Our target is a MobA/MobL family protein from Enterobacteriaceae, with this sequence: MALYRLEMQNVSRANGVSSVAKAAYRHRSVMVDHRTGEIHGEKSANRDDLVYAEILAPDNTPDFLIKSSNDLWNYVEKTEKRKDARTAKEFKITLPCELTNEQNIKLLREYLKKNFTDKGIICDFVIHNDKDNKHAHVMITTREITLSGFR

We start from this minibinder: MNFFEKIGYSINSLGLKLTKKEKYRYEFRHGKNSLVVERDEKGNFFITVEISSKLYEKALEIFMKLAKELLKH

Predicted structure:
């Protein structure tokens, strides 16, 4: 009987970690961190295990923020002033193999909406599938979004 | 009430009991199922849940609740 793993932790500048870098790796894409000028994700961009990607946001979220994961996390990095800012929380969630991709997406969307999006928090999630080891990576903002930006 | 006291009864609803308590690490376990909460000196937290498929939906619910409680940490 397989065990399912659920993990969470901070994304923190104090540990030398950019939320843009984390997003680039998760999305299997190349992103530029405009705050630092660094390019991230080049090594992981060639991986072909990305099954799905979606940004869930409150209805009142300005559209320009969520056009892409790169835009979202660059806005977060620009907004957070402190050198030791905790820019996001990240989750790694094992997904049941007996559920279809569509069922797992629906499950994740429901939990993320109820717990975060309905509370003003933006969620950026992907699903990876590596040889029947299907899992989600979720990044959530730490601040509530409003019509004028992060609170 | 501290964070661990707030979540203790939620963790107990998974049938897990505190089996190891260290300064920065609490371990809850029953059989092969476990939940570990760790903190570093900077206040970052790490939560790792390992559970069977039978408990998955309940564990996911509690996991999301914990994430909500820790949003400001």
């Amino acid at each position: 009987m397989a065990l399912y793993r659920l993990e969470m932790q901070n994304v923190s500048r104090a540990n030398g970690v950019s939320s843009v870098a984390k997003a680039a790796y998760r999305h299997r894409s190349v992103m530029v961190d405009h705050r630092t000028g660094e390019i991230h994700g080049e090594k992981s961009a060639n991986r072909d295990d990305l099954v799905y990607a979606e940004i869930l946001a409150p209805d009142n979220t300005p559209d320009f923020l969520i056009k892409s994961s790169n835009d979202l996390w660059n806005y977060v990095e620009k907004t957070e002033k402190r050198k030791d800012a905790r820019t996001a929380k990240e989750f790694k969630i094992t997904l049941p193999c007996e559920l279809t991709n569509e069922q797992n997406i629906k499950l994740l969307r429901e939990y993320l909406k109820k717990n975060f999006t309905d509370k003003g928090i933006i969620c950026d999630f992907v699903i990876h599938n590596d040889k029947d080891n299907k899992h989600a990576h979720v990044m959530i903002t730490t601040r509530e979004i409003t019509l004028s930006g992060f609170r | 009430m501290n964070f661990f006291e707030k979540i203790g009864y939620s963790i107990n609803s998974l049938g897990l009991k505190l089996t190891k308590k260290e300064k920065y690490r609490y371990e809850f376990r029953h059989g092969k199922n476990s939940l570990v909460v760790e903190r570093d000196e900077k206040g970052n937290f790490f939560i790792t849940v390992e559970i069977s498929s039978k408990l998955y939906e309940k564990a996911l619910e509690i996991f999301m609740k914990l994430a909500k409680e820790l949003l400001k940490h």

Every structure and every change in binding here is a computer prediction, and none has been measured.

The first mutant is F63→V/L70→F. In the starting binder, our working design, F63 reaches from the second helix to target L6, E7, M8, F91 and I93, while the L70 backbone hydrogen-bonds to target K89. If these mutations were made, binding would probably be severely compromised. Valine keeps only target L6, F70 leans on target M8 and K89, and the binder shifts. Losing the large ring at 63 plausibly leaves a hydrophobic hollow unfilled.

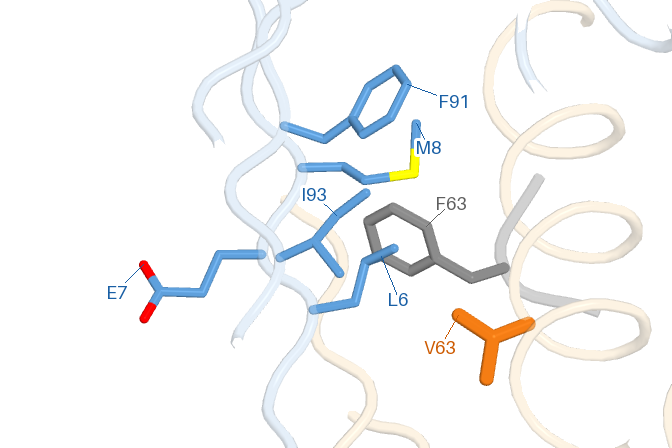
F63→V, with the old side chain in gray, the new one in orange, and target L6, E7, M8, F91 and I93 in blue. Here and below, any dashes link polar atoms that lie close in one sampled model; the text counts only contacts that most of the models share.

Now take E50→Q/L60→H. E50, on the binder's fourth strand, forms a salt bridge with target R5, and helical L60 lies against target I93, L107 and Y111. This variant shows greatly reduced predicted binding. The bridge disappears, histidine loses target I93, and the binder repositions. A polar ring probably suits this oily patch poorly, though the two mutations are tested together.

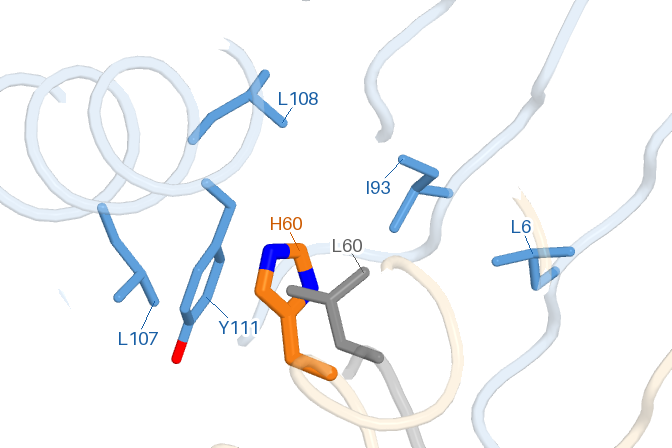
L60→H among target I93, L107, L108 and Y111.

In N44→Q/Y56→L, strand residue N44 starts out hydrogen-bonded to target R86. Helical Y56 touches target Y4, T94 and P96 and bonds to the T94 backbone. Carrying both mutations, the binder is predicted to be badly impaired relative to the working design. It shifts, Q44 leaves target R86, and L56 meets target Y4, P96 and L99. Leucine has no hydroxyl to bond with target T94, which may contribute.

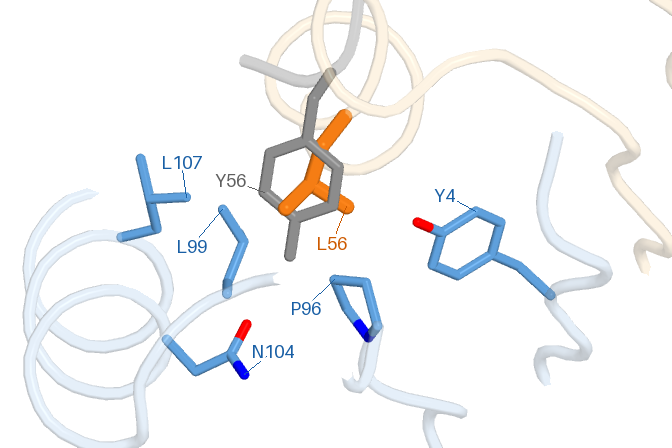
Y56→L near target Y4, P96 and L99, with the old binder overlaid on the new pose.

Next is I51→W/A59→G. The binder's I51 pairs backbone to backbone with target Y4, and helical A59 just grazes target L6. Compared with the working design, these mutations produce looser predicted binding. W51 pairs with target A2 instead, and G59 has no stable contact. The strands have slipped out of their original alignment, or register, perhaps to accommodate tryptophan's bulk. Glycine may also loosen the helix.

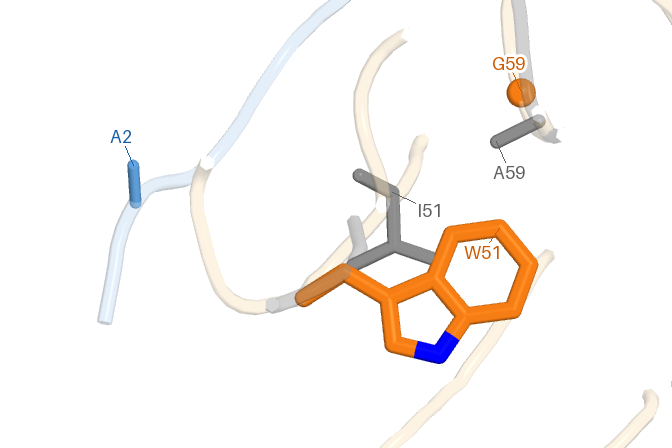
I51→W/A59→G and target A2, with the old binder overlaid on the new pose.

With K68→R/H73→F we move toward the binder's tail. Helical K68 touches and hydrogen-bonds to target N115, and the backbone of terminal H73 bonds to target N10 and K89. If we made these mutations, binding would probably be about the same, so the working design stays. R68 reaches target N115, F116 and K119, while F73 makes no lasting contact. Repulsion between arginine and target K119 may offset the broader packing.

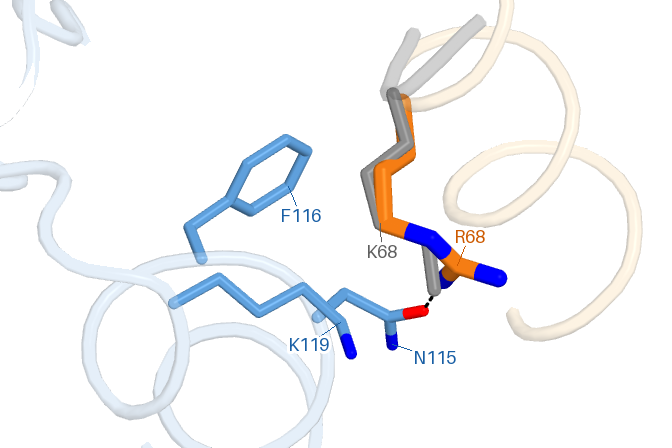
K68→R beside target N115, F116 and K119.

K68→Q/H73→Y replaces the same residues, with their bonds to target N115, N10 and K89. This variant shows improved predicted binding and becomes the working design. Q68 rests against target F116 and K119, while Y73 only brushes target N10, R86 and K89. Neutral glutamine can approach that lysine without repulsion, a plausible advantage, although we cannot separate it from the tyrosine's effect.

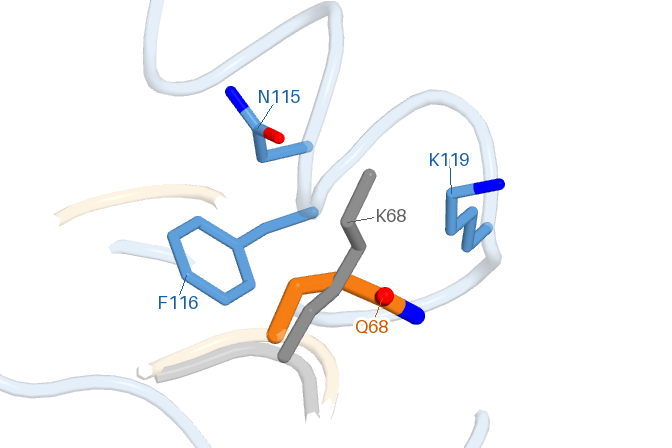
K68→Q beside target N115, F116 and K119.

Consider I51→M/L60→S. The binder's I51 pairs with the backbone of target Y4, and L60 covers target I93, L107 and Y111. Carrying these mutations, the binder is expected to bind far more weakly than the working design. M51 pairs with target A2, and serine scarcely reaches target Y111. As with histidine, a polar residue at 60 probably serves this hydrophobic patch poorly.

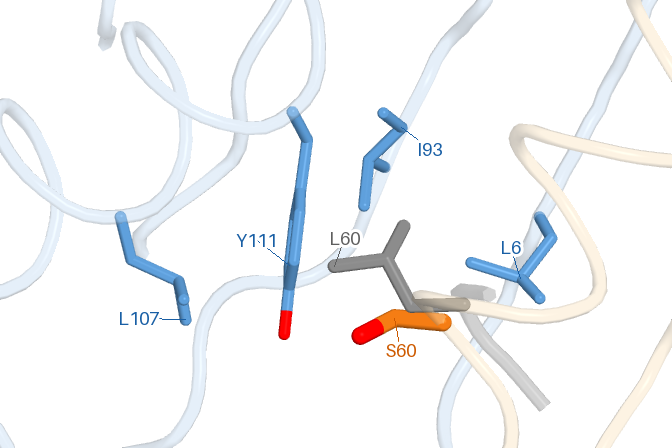
L60→S facing target L6, I93, L107 and Y111.

V49→A/E50→Q alters neighbors on the binder's strand. V49 has backbone pairing and packing with target L6, and E50 bridges to target R5. These mutations produce roughly equivalent predicted binding, and we keep the working design. A49 now pairs with target Y4, and Q50 lies against target M1 and L3, perhaps compensating for the lost bridge. So a changed register can be tolerated. This also points toward histidine as the likelier problem in E50→Q/L60→H.

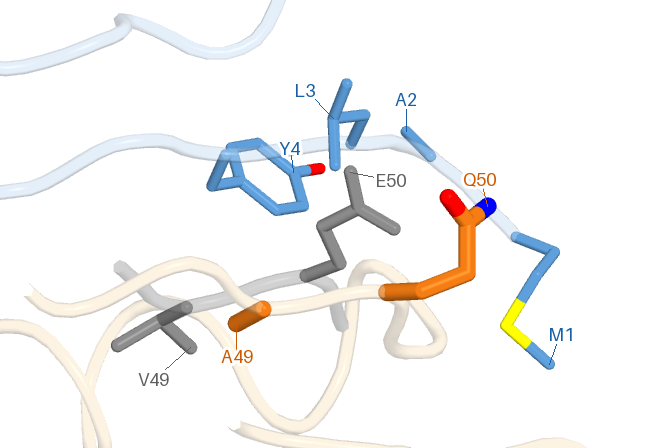
V49→A/E50→Q along target M1, A2, L3 and Y4, with the old binder overlaid on the new pose.

Then comes N44→D/A67→G. In the working design, N44 hydrogen-bonds to target N10 and R86, and helical A67 touches target M8 and F91. If these mutations were made, binding would probably improve, and we carry both forward. D44 contacts target N10, hydrogen-bonds to N15 and forms a salt bridge with R86. G67 keeps only faint contacts, while binder F45 settles against target M8 and N10. The charge pairing is an attractive explanation, but glycine's share is unknown.

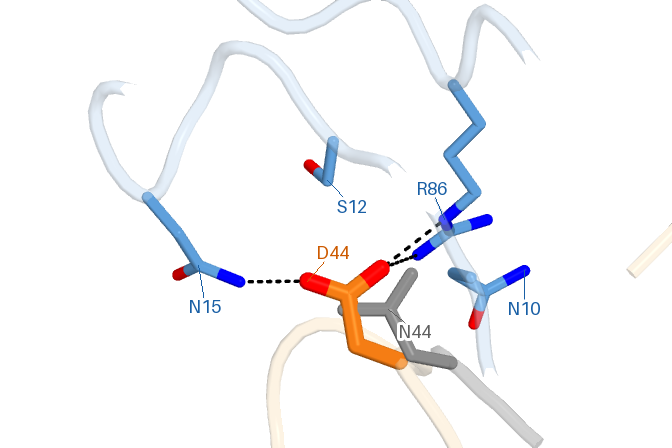
N44→D among target N10, S12, N15 and R86.

K42→N/Y73→Q changes two binder loop residues that bond through their backbones, K42 to target R86 and Y73, by now, to target N10 and K89. This variant shows sharply reduced predicted binding. N42 keeps its bond, but Q73 loses its hold on the target. Tyrosine may help position the tail so that its backbone can bond.

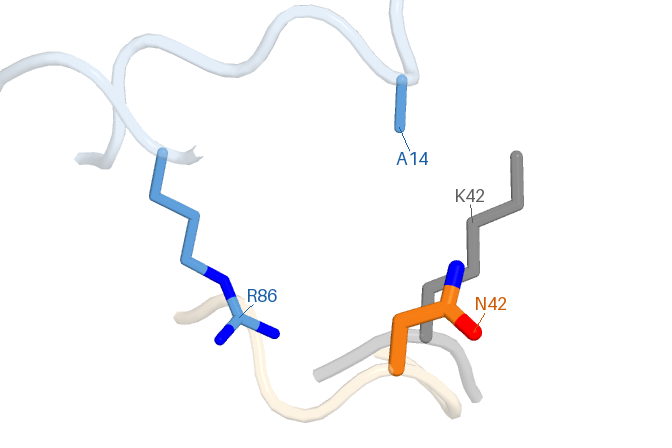
K42→N near target A14 and R86.

In D44→N/F63→I, we replace the aspartate that engages target N10, N15 and R86, and the ring that spans target L6, E7, M8, F91 and I93. With these mutations, the binder is heavily impaired in predicted binding. It shifts, N44 moves to target Q9 and the N10 backbone, and I63 retains only target L6. Isoleucine, like valine, seems too small here, and the salt bridge is gone too.

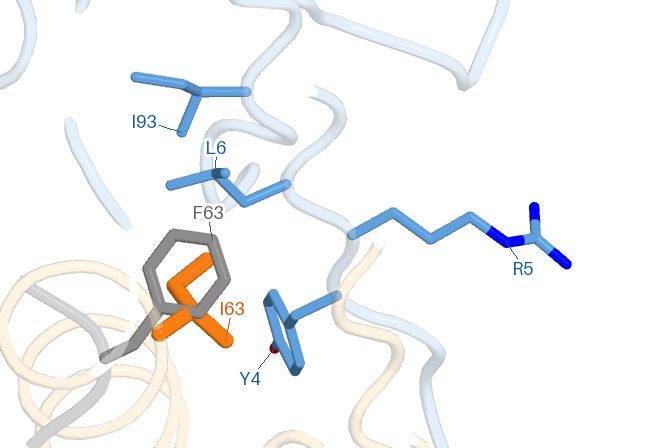
F63→I near target Y4, R5, L6 and I93, with the old binder overlaid on the new pose.

What about E50→K/F63→H? The binder's E50 pairs with the charge of target R5, and F63 nestles among target L6, E7, M8, F91 and I93. Against the working design, the mutations produce much looser predicted binding. K50 puts a positive charge beside target R5, and histidine keeps the old contacts except target I93. Both repulsion and burial of a polar ring could be costly.

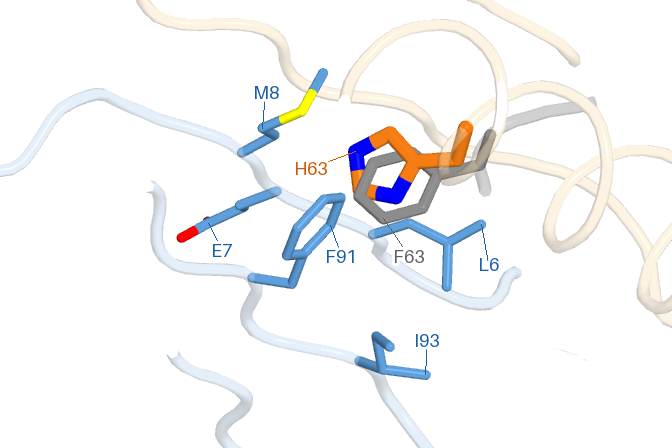
F63→H among target L6, E7, M8, F91 and I93.

Turn to Y56→E/L71→A. The binder's Y56 sits against target Y4, T94 and P96, while tail residue L71 touches target I121 and bonds through its backbone to target K89. If both were changed, binding would probably suffer greatly. E56 retains target Y4 and P96 but loses the T94 bond and lies near the target's negative E98. A71 makes only glancing contacts, and the binder shifts. Repulsion and lost hydrophobic bulk are both plausible causes.

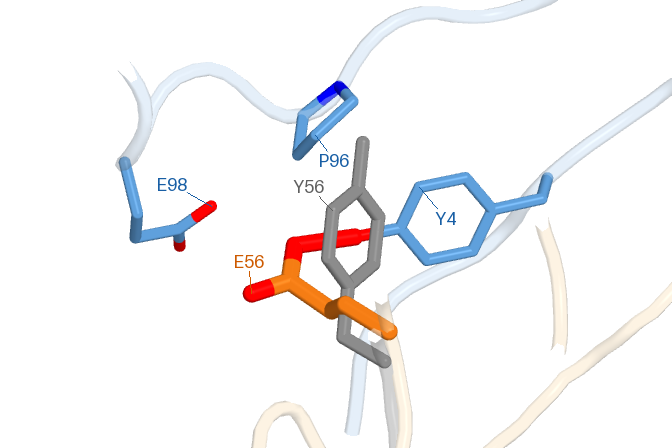
Y56→E near target Y4, P96 and E98, with the old binder overlaid on the new pose.

Next, I47→V/F63→Y. Strand residue I47 pairs with and leans on target M8, which F63 also touches, along with target L6, E7, F91 and I93. This variant shows far weaker predicted binding. Both new residues keep those contacts, and tyrosine adds a hydrogen bond to the target's E7 backbone. These local contacts don't explain the drop, although binder F45 does lose its grip on target M8 and N10.

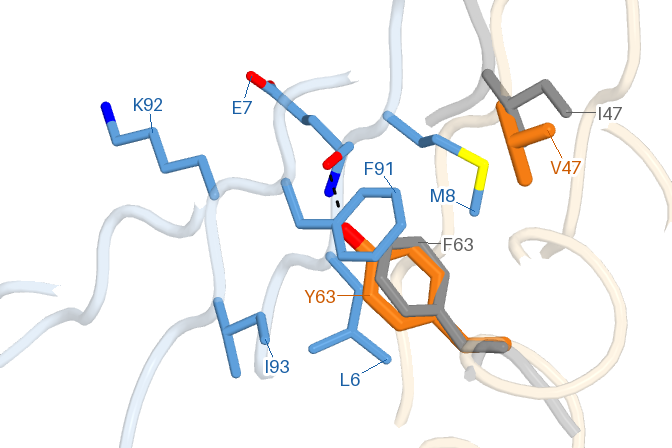
I47→V/F63→Y with target L6, E7, M8, F91, K92 and I93.

S53→M/F63→Y combines that same ring replacement with a mutation at helical S53, which touches target Y4. Carrying this pair, the binder is predicted to be strongly impaired relative to the working design. M53 reaches target Y4, P96 and E98, and Y63 bonds to the backbones of target E7 and K92. Again binder F45 loses contacts. Tyrosine is the common factor, so its hydroxyl may fit poorly in this hydrophobic site, though it is never tested alone.

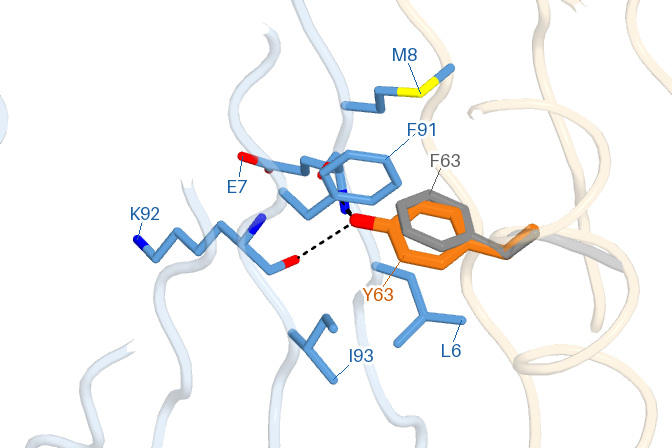
F63→Y among target L6, E7, M8, F91, K92 and I93.

K42→Q/G43→Y sits where the binder's loop enters its fourth strand. The K42 backbone bonds to target R86, and G43 skims target N10 and R86. These mutations produce much looser computed binding than the working design. Both new residues bond to target R86 through their backbones, but binder D44 loses its links to target R86 and N15. Replacing flexible glycine may distort the turn that positions the aspartate.

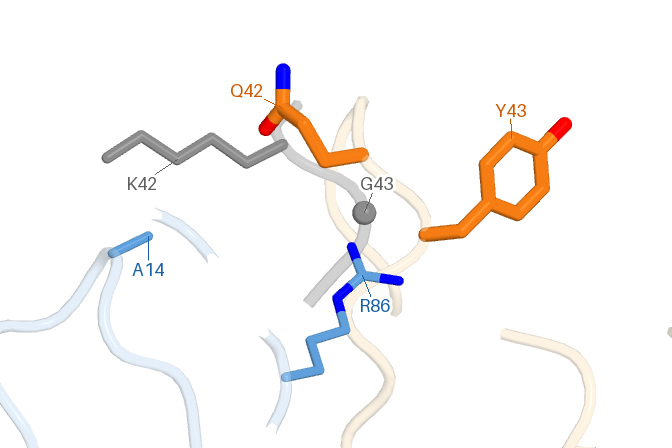
K42→Q/G43→Y near target A14 and R86.

Now D44→Y/Y73→Q. The binder's D44 engages target N10, N15 and R86, and the Y73 backbone bonds to target N10 and K89. If these mutations were made, binding would probably be far weaker. The binder shifts, Y44 touches and hydrogen-bonds to target Q9, and Q73 finds no steady partner. Losing the salt bridge and the tail's hold together may unfasten this end of the interface.

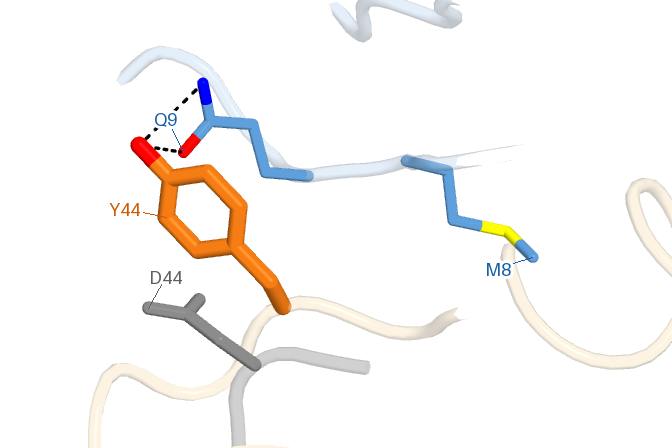
D44→Y near target M8 and Q9, with the old binder overlaid on the new pose.

The best design overall therefore carries N44→D/A67→G/K68→Q/H73→Y. Its interface is confidently modelled, and it is predicted to bind far better than the start. Here is its sequence: MNFFEKIGYSINSLGLKLTKKEKYRYEFRHGKNSLVVERDEKGDFFITVEISSKLYEKALEIFMKLGQELLKY

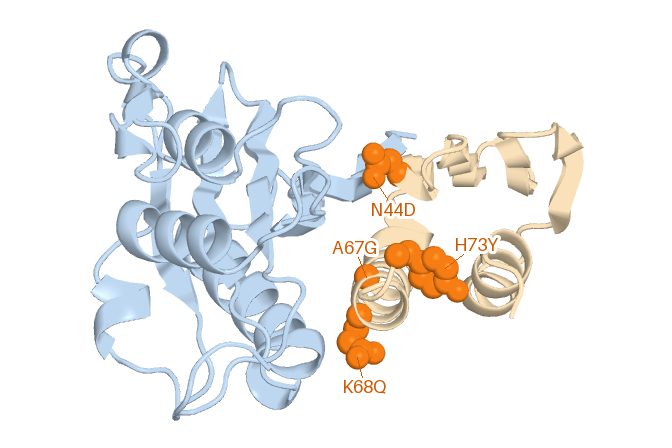
The final complex, with the target pale blue, the binder pale orange, and side chains that differ from the start as orange spheres.

So what does this target want? The predictions favor a binder strand whose I47, V49 and I51 pair with the backbones of target M8, L6 and Y4. Beside it, they favor a helix presenting Y56 to target T94 and P96, hydrophobic L60 and M64 around target Y111, and phenylalanine at 63 between target L6 and F91. At the edge, they favor aspartate at binder position 44 facing target R86, glycine at 43, neutral glutamine at 68 near target K119, and a tail with L71 and Y73. Glycine is accommodated at 67.

Because the mutations come in pairs, these individual preferences remain inferences. Still, the predictions argue against smaller or more polar residues at binder positions 60 and 63, positive charge beside target R5, and negative charge beside target E98. They also caution that an added hydrogen bond need not improve a hydrophobic site that is already well filled.